A surface that mixes greasy side chains with positive charges poses an awkward chemical problem: a binder has to cover the grease without stranding the charges away from water. We meet such a surface on PsbQ, a photosystem II protein from cyanobacteria, and our binder is a nanobody. Nobody has measured binding here; every structure and effect comes from computer prediction.

The target: MLRVPGVVADLTTSLTVEEKVAFRRQSIRVMKEQFELATVAAKAQDYAIARDNFFVPGRRIWFMFGGTIKRQSPTLYEPLQSRLNRINTSLGQSRPQQNALMSDLQEVNRLMQQAVTTSDANL

The starting nanobody: QVQLVESGGGLVQAGGSLRLSCAASGFTFSIADMWWYRQAPGKEREWVAAIKADDGDTWYADSVKGRFTISRDNAKNTVYLQMNSLKPEDTAVYYCNVAELRRDFRFRDYWGQGTQVTVSA

The predicted pose of the binder on its target:
């Protein structure tokens, strides 16, 4: 049985509640890592690489698993969502505003570190 | 096998409305987040809207927010895109999408064949 979403590593295997929690926790760490890579690329003004590291994990993984942050730490979720929206718009332009983009990425990195810490403390 | 079949596209004057449908089969629709994307000629496919399976929360690209509404009907295995106040820049092939996130954090995407929306000035 194909499971989409809710993560299926193997179509014949179900994840337990504990495995789903672990996978959600890992998803937050993956997002943080990808946002850090996007930040390094954007600092070098390599916007093609910045887009590659931001759009898939920053939109799609965030859509699927950002709700974990929303439930656990709503004060982190709202600023993250706002900054991610601004970065998405900026990186969609051919010539992003460099200072604003870097400020937003750096704030996302700071907030994501707090999200990782909160996720590690829960369950 | 996953199947997604879009319908409801067509030619409409600017300011008009269209309602797109996407009939889904081959997976458990009620637990799947669903997306709409579009692709204009000569451009990359872009995200338009998404709807969560678990709580029904919706998300929109800034370019369509306030004009488009995504909804779902789990009894009919169907996702909809209500498009109001259409503009010529909304002209594109619209695709329904469902995605599986793999353990290596890569997505496997499933796409319909698309439905053409053309907005005349």
């Amino acid at each position: 049985m194909l499971r989409v979403p809710g993560v299926v590593a193997d179509l014949t295997t179900s994840l337990t509640v504990e495995e789903k929690v672990a996978f959600r926790r890992q998803s937050i760490r993956v997002m943080k890592e990808q946002f850090e890579l996007a930040t390094v690329a954007a600092k070098a003004q390599d916007y093609a690489i910045a887009r590659d590291n931001f759009f898939v994990p920053g939109r799609r993984i965030w859509f699927m698993f950002g709700g974990t942050i929303k439930r656990q730490s709503p004060t982190l979720y709202e600023p993250l969502q706002s900054r991610l929206n601004r970065i998405n718009t900026s990186l969609g332009q051919s010539r992003p505003q460099q200072n604003a983009l870097m400020s937003d990425l750096q704030e996302v990195n700071r907030l994501m570190q707090q999200a990782v810490t909160t996720s590690d403390a829960n369950l | 096998q996953v199947q997604l079949v879009e319908s409801g596209g067509g030619l409409v004057q600017a300011g008009g409305s269209l309602r797109l449908s996407c009939a889904a089969s081959g997976f458990t629709f009620s637990i799947a987040d669903m997306w709409w994307y579009r692709q204009a000629p000569g451009k990359e496919r872009e995200w338009v809207a998404a709807i969560k399976a678990d709580d029904g929360d919706t998300w929109y690209a800034d370019s369509v927010k306030g004009r488009f509404t995504i909804s779902r009907d789990n009894a009919k295995n169907t996702v909809y895109l209500q498009m109001n106040s259409l503009k010529p820049e909304d002209t594109a092939v619209y695709y329904c999408n469902v995605a599986e996130l793999r353990r290596d954090f890569r997505f496997r995407d499933y796409w319909g064949q698309g439905t053409q929306v053309t907005v005349s000035a």

Numbering runs straight along each chain, with no antibody scheme. Swapped residues always belong to the binder, and the residues they touch belong to the target. Each variant is built on the best design so far, the current lead.

We begin with E100->Q, R103->S, F105->Y and Y110->F, all in CDR3. F105 lies against the target's F23, Q26, S27 and V30; E100 grazes V8, R103 grazes L15 and F23, and Y110 has no steady partner. Together the swaps are predicted to make the nanobody bind worse. No reliable pose emerges, so we cannot single out a cause.

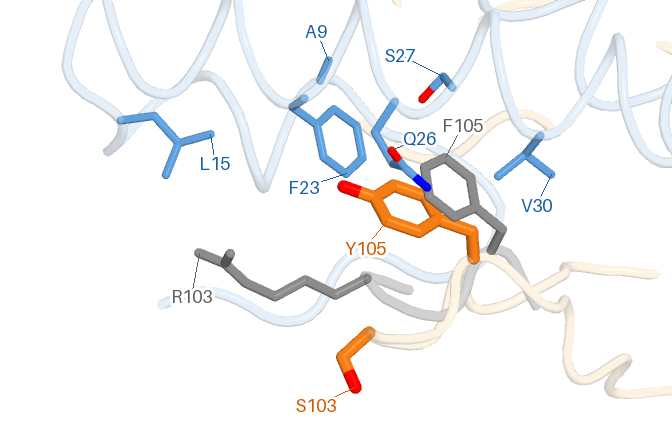
F105->Y and R103->S near target L15, F23, Q26, S27 and V30, with old side chains gray, new ones orange and the target's residues blue. The close-ups each come from a single predicted structure, whose polar contacts are dashed; the discussion ignores those that don't recur across predictions.

Now take F27->M and D33->E in CDR1, K52->R in CDR2, and F105->A. F27 has no steady contact, D33 and K52 rest on the target's F63, K52 hydrogen-bonds to the backbone of F63 and M64, and F105 covers the patch around F23. When these enter the current lead, predicted binding declines sharply. The pose is uncertain; losing the ring at 105 is one possible reason.

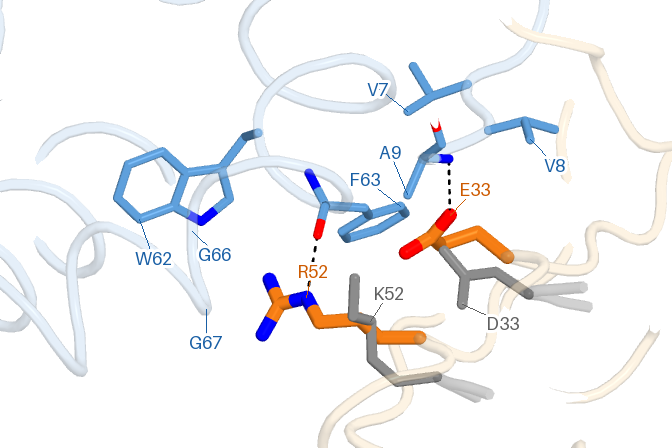
K52->R and D33->E near target W62, F63, G66 and G67.

A50->T alters a small CDR2 residue that sits against the target's F63. Against the current lead, it is predicted to leave a poorer binder. Threonine is bulkier and more polar, but without a dependable pose we have no contacts to explain the result.

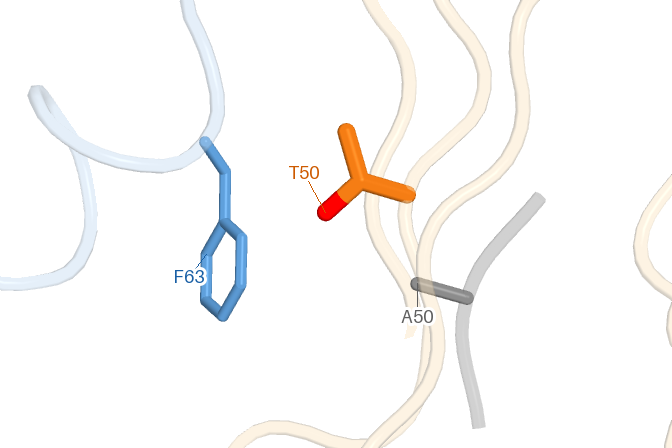
A50->T beside target F63.

L101->S changes a CDR3 leucine nestled among the target's V7, F23, M64 and F65. The swap makes the nanobody bind worse in the prediction. The pose moves, and serine only brushes V7, V8 and F23, probably offering too little to this oily cluster.

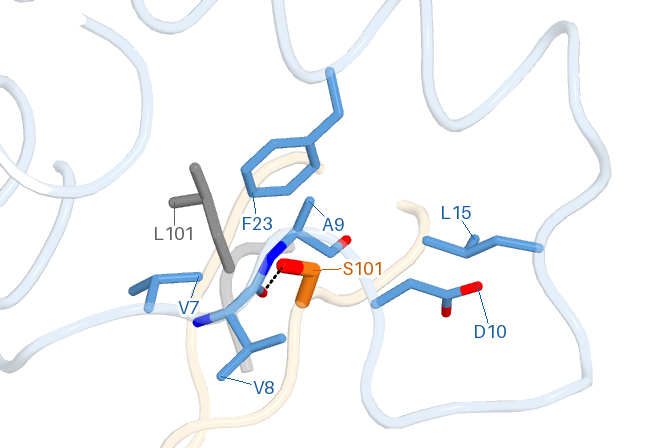
L101->S near target V7, V8 and F23, with the old binder superimposed on the new pose.

F105->S takes on, by itself, the ring that covers the target's F23, Q26, S27 and V30. With this swap in the current lead, computed binding declines. No trustworthy pose remains, which suggests that a small hydroxyl side chain cannot replace a broad nonpolar face on this helix.

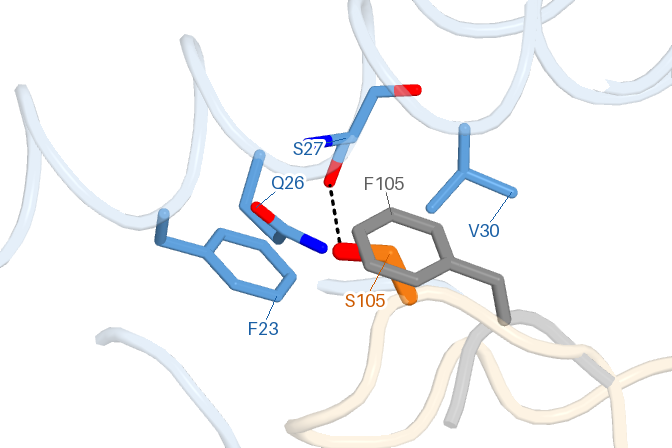
F105->S beside target F23, Q26, S27 and V30.

R103->E reverses a charge that only skims the target's L15 and F23. The predicted result is an essentially unchanged binder. Glutamate finds no steady partner and the pose shifts. Binder L101 loses M64, while binder Y37, W59 and F105 pick up the target's R60, W62 and F65, respectively. The arginine seems to matter little in this design, and we keep the current lead.

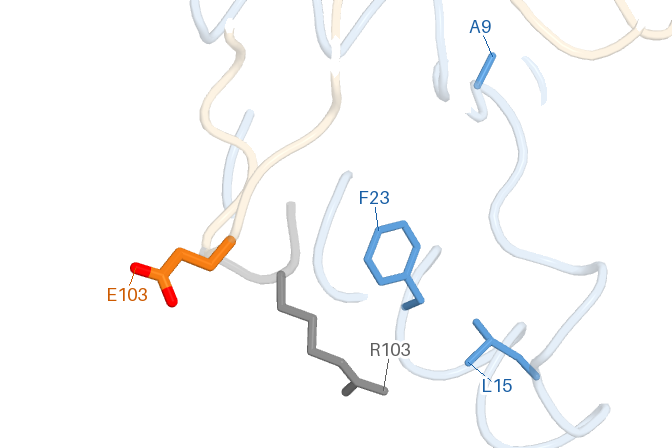
R103->E near target A9, L15 and F23.

L101->T returns to the leucine among the target's V7, F23, M64 and F65. It is predicted to make the nanobody bind no differently, so leucine stays. Residue 101 now forms a backbone-to-backbone hydrogen bond with G6, while binder Y37 reaches R60 and binder F105 reaches F65. These gains may offset the lost packing, a compensation we do not see with serine.

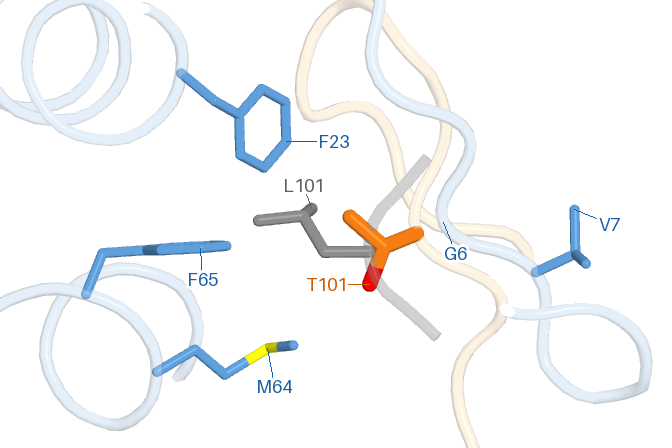
L101->T near target G6, V7, F23, M64 and F65.

Consider K52->N with the CDR3 swaps A99->P, D104->S and F105->G. K52 holds the target's backbone at F63 and M64, A99 grazes R60, D104 has no steady partner, and F105 covers the F23 patch. When these are introduced, predicted binding declines. In a shifted pose, asparagine keeps the backbone bonds, proline meets R60, serine stays free, and binder F27 finds L11. Glycine merely brushes V30 and I61, so the missing ring is a likely contributor.

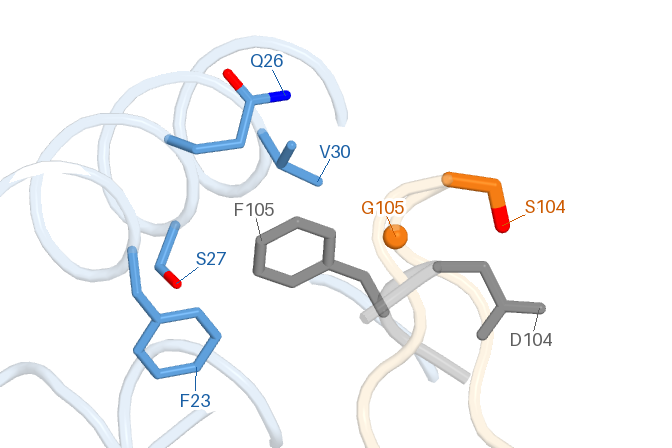
F105->G and D104->S near target F23, Q26, S27 and V30.

Next come A50->V and, in CDR3, V98->I, R103->L and Y110->R. A50 touches the target's F63, R103 skims L15 and F23, and the others lack steady contacts. Against the current lead, we expect a poorer binder from this set. The nanobody cannot be placed with confidence, leaving the cause open.

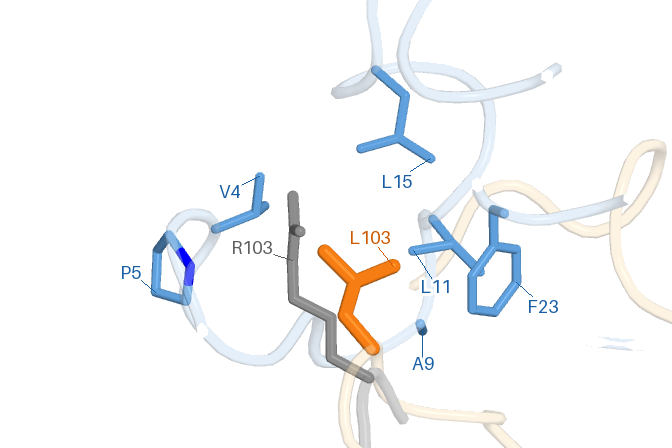
R103->L near target L11, L15 and F23.

Here we combine I31->T in CDR1 with D33->S, K52->R and E100->K. I31 grazes the target's V4 and P5, D33 rests on F63, K52 bonds to the F63 and M64 backbone, and E100 grazes V8. These swaps are predicted to make the nanobody bind better, and all four carry forward.

The pose shifts. Arginine bonds to the backbone of W62 and F63 and to Y77, and lies along F63, G66 and G67. Threonine has no steady contact, serine brushes F63 and M64, and lysine settles against V8. Binder W47 gains F63, binder D55 pairs with K70, and binder D57 bonds to Y77. Arginine's broad hydrogen-bonding head plausibly helps, though no swap is isolated, and the same K52->R fared badly in other company.

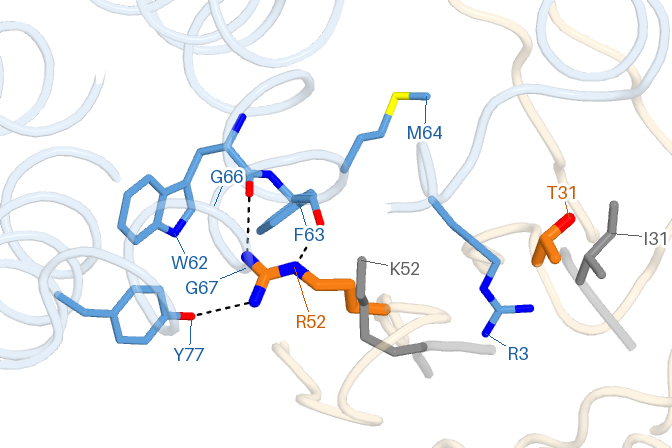
K52->R and I31->T near target W62, F63, G66, G67 and Y77.

W35->V replaces a CDR1 tryptophan spanning the target's R60, F63 and M64. Put into the new lead, it lowers predicted binding. Valine only skims V7 and F63, the pose moves, and binder W47, D57 and D62 lose their links to F63, Y77 and T89, respectively. The large ring probably helps seat the surrounding interface.

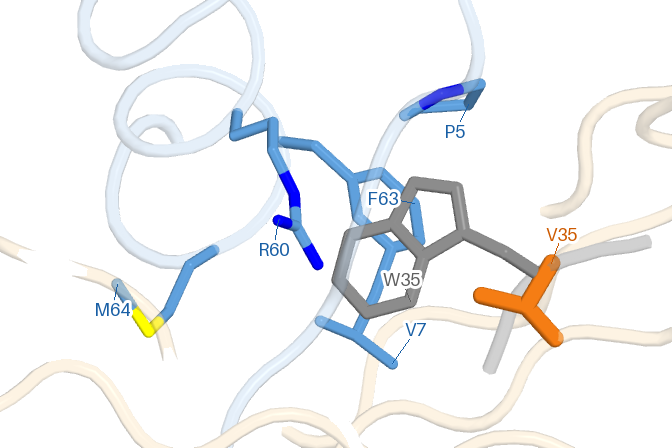
W35->V near target V7, R60, F63 and M64.

Now we try S33->N, D54->W, D57->E and D109->E. S33 brushes the target's F63 and M64. In CDR2, D54 pairs with R71, and D57 with K70 while bonding to Y77; in CDR3, D109 pairs with R60. The prediction is a poorer binder than the current lead. Asparagine changes little and both glutamates keep their salt bridges, but the Y77 bond goes, and tryptophan trades R71 for contact with G67. The pose shifts, and binder R52 loses W62 and G66. New contacts around the target's R59 and R60 apparently fail to compensate.

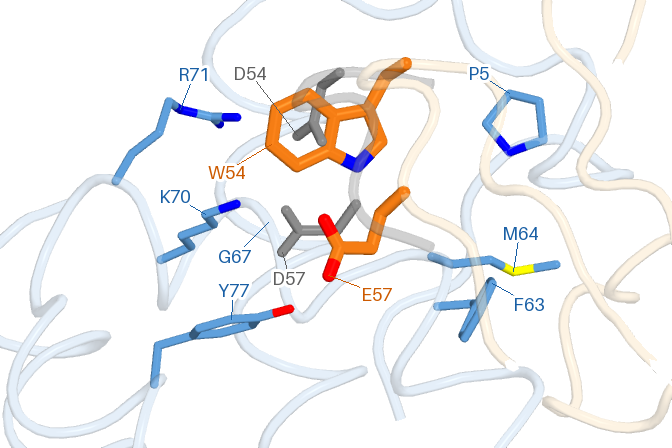
D54->W and D57->E near target G67, K70, R71 and Y77.

A50->T comes up again, with alanine still against the target's F63 but among changed neighbors. This time it makes the nanobody bind better in the prediction, and it joins the current lead. Threonine also touches F63, so the contacts do not explain the reversal. Perhaps the shifted pose leaves room that it can fill.

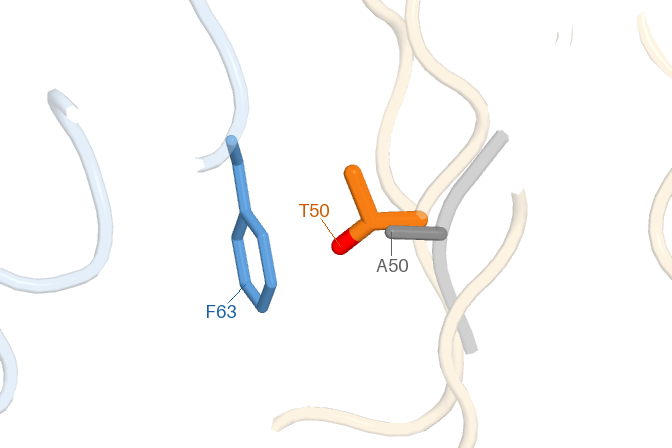
A50->T next to target F63.

N97->W changes a CDR3 asparagine that hydrogen-bonds to the target's R60. When it enters the current lead, modelled binding declines. Tryptophan leans on R60 without that bond, although binder S33 gains one to the F63 backbone. The arginine seems better served here by a small hydrogen-bond acceptor.

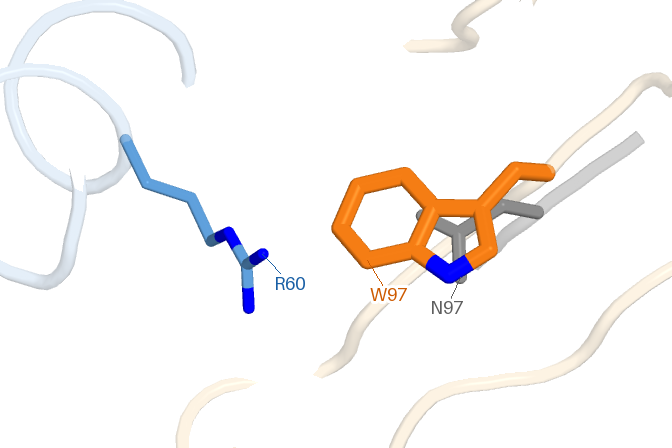
N97->W beside target R60.

Take D54->P, D57->I, R103->T and D104->E. D54 pairs with the target's R71, and D57 holds K70 and Y77. R103 now lies along P5 and G6, bonding backbone to backbone with G6, while D104 has no steady partner. Against the current lead, the set is predicted to leave a much poorer binder. No credible pose emerges, but removing two acids that face positive charges is a plausible cause.

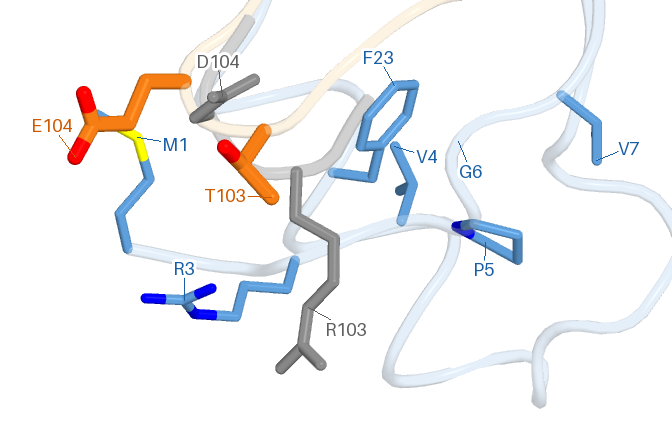
R103->T and D104->E near target V4, P5, G6 and V7.

Another variant carries W35->F, D54->K, R103->Y and F105->H. W35 spans the target's R60, F63 and M64, D54 pairs with R71, R103 follows P5 and G6, and F105 covers the F23 patch. The swaps are predicted to make the nanobody bind worse. Phenylalanine loses M64, tyrosine leaves G6 for F23, and lysine puts a positive charge near R71. Histidine keeps the patch and adds a hydrogen bond to S27, so repulsion and lost contacts elsewhere are the likelier causes.

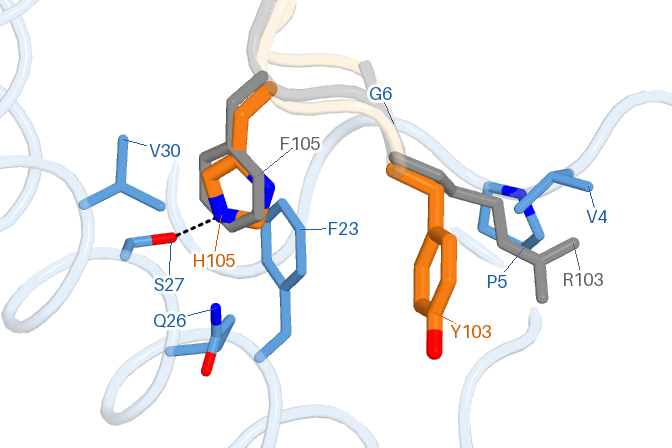
F105->H and R103->Y near target P5, G6, F23, Q26, S27 and V30.

F27->Y adds a hydroxyl to a ring that now rests on the target's L11. When it is introduced, predicted binding holds steady, and we keep phenylalanine. Tyrosine touches the same leucine, and its hydroxyl appears to add nothing.

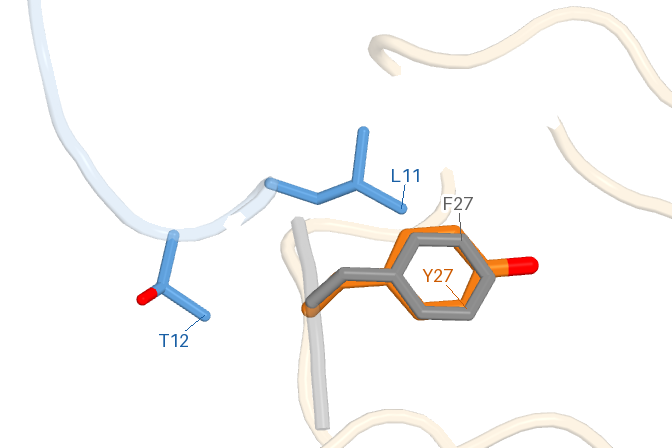
F27->Y beside target L11 and T12.

R52->Q alters the arginine that bonds to the target's Y77 and the W62 and F63 backbone while lying along F63, G66 and G67. Against the current lead, it is predicted to leave a far poorer binder. Glutamine keeps the backbone bonds and F63 but loses the glycines and Y77, and binder W59 loses its bond to Q81, despite some gains nearby. Backbone bonding alone seems insufficient; arginine's reach probably matters.

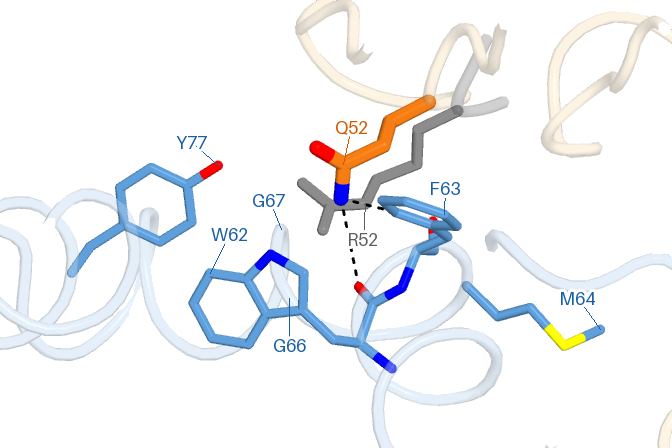
R52->Q near target W62, F63, G66, G67 and Y77.

The best design overall carries I31->T, D33->S, A50->T, K52->R and E100->K. It is predicted to bind far better than the start, with a confidently modelled interface.

Its sequence: QVQLVESGGGLVQAGGSLRLSCAASGFTFSTASMWWYRQAPGKEREWVATIRADDGDTWYADSVKGRFTISRDNAKNTVYLQMNSLKPEDTAVYYCNVAKLRRDFRFRDYWGQGTQVTVSA

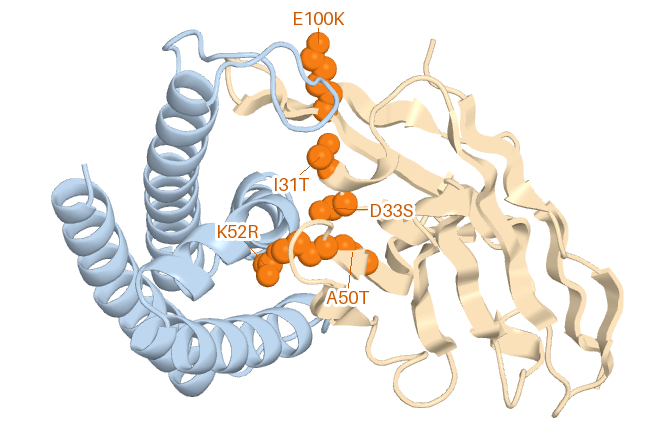
The whole final complex, with the target pale blue, the binder pale orange, and side chains that differ from the start as orange spheres.

So what does this target want? The predictions favor surrounding its F63 with binder W35, W47, T50, R52 and W59. Position 35 does best with a large ring, and 52 with an arginine reaching G66, G67 and Y77, while threonine at 50 helps only in the later setting. The target's F23 patch favors a ring at binder 105, with leucine or threonine at 101.

For the target's positive charges, the predictions favor keeping binder aspartates: 54 for R71, 55 and 57 for K70, and 109 for R60, although none was tested alone. R60 also favors asparagine over tryptophan at binder 97, and has binder F107 alongside. They argue against shrinking the binder's side chains at 35, 52 or 105, against serine at 101 and, more tentatively, against a positive charge facing the target's R71.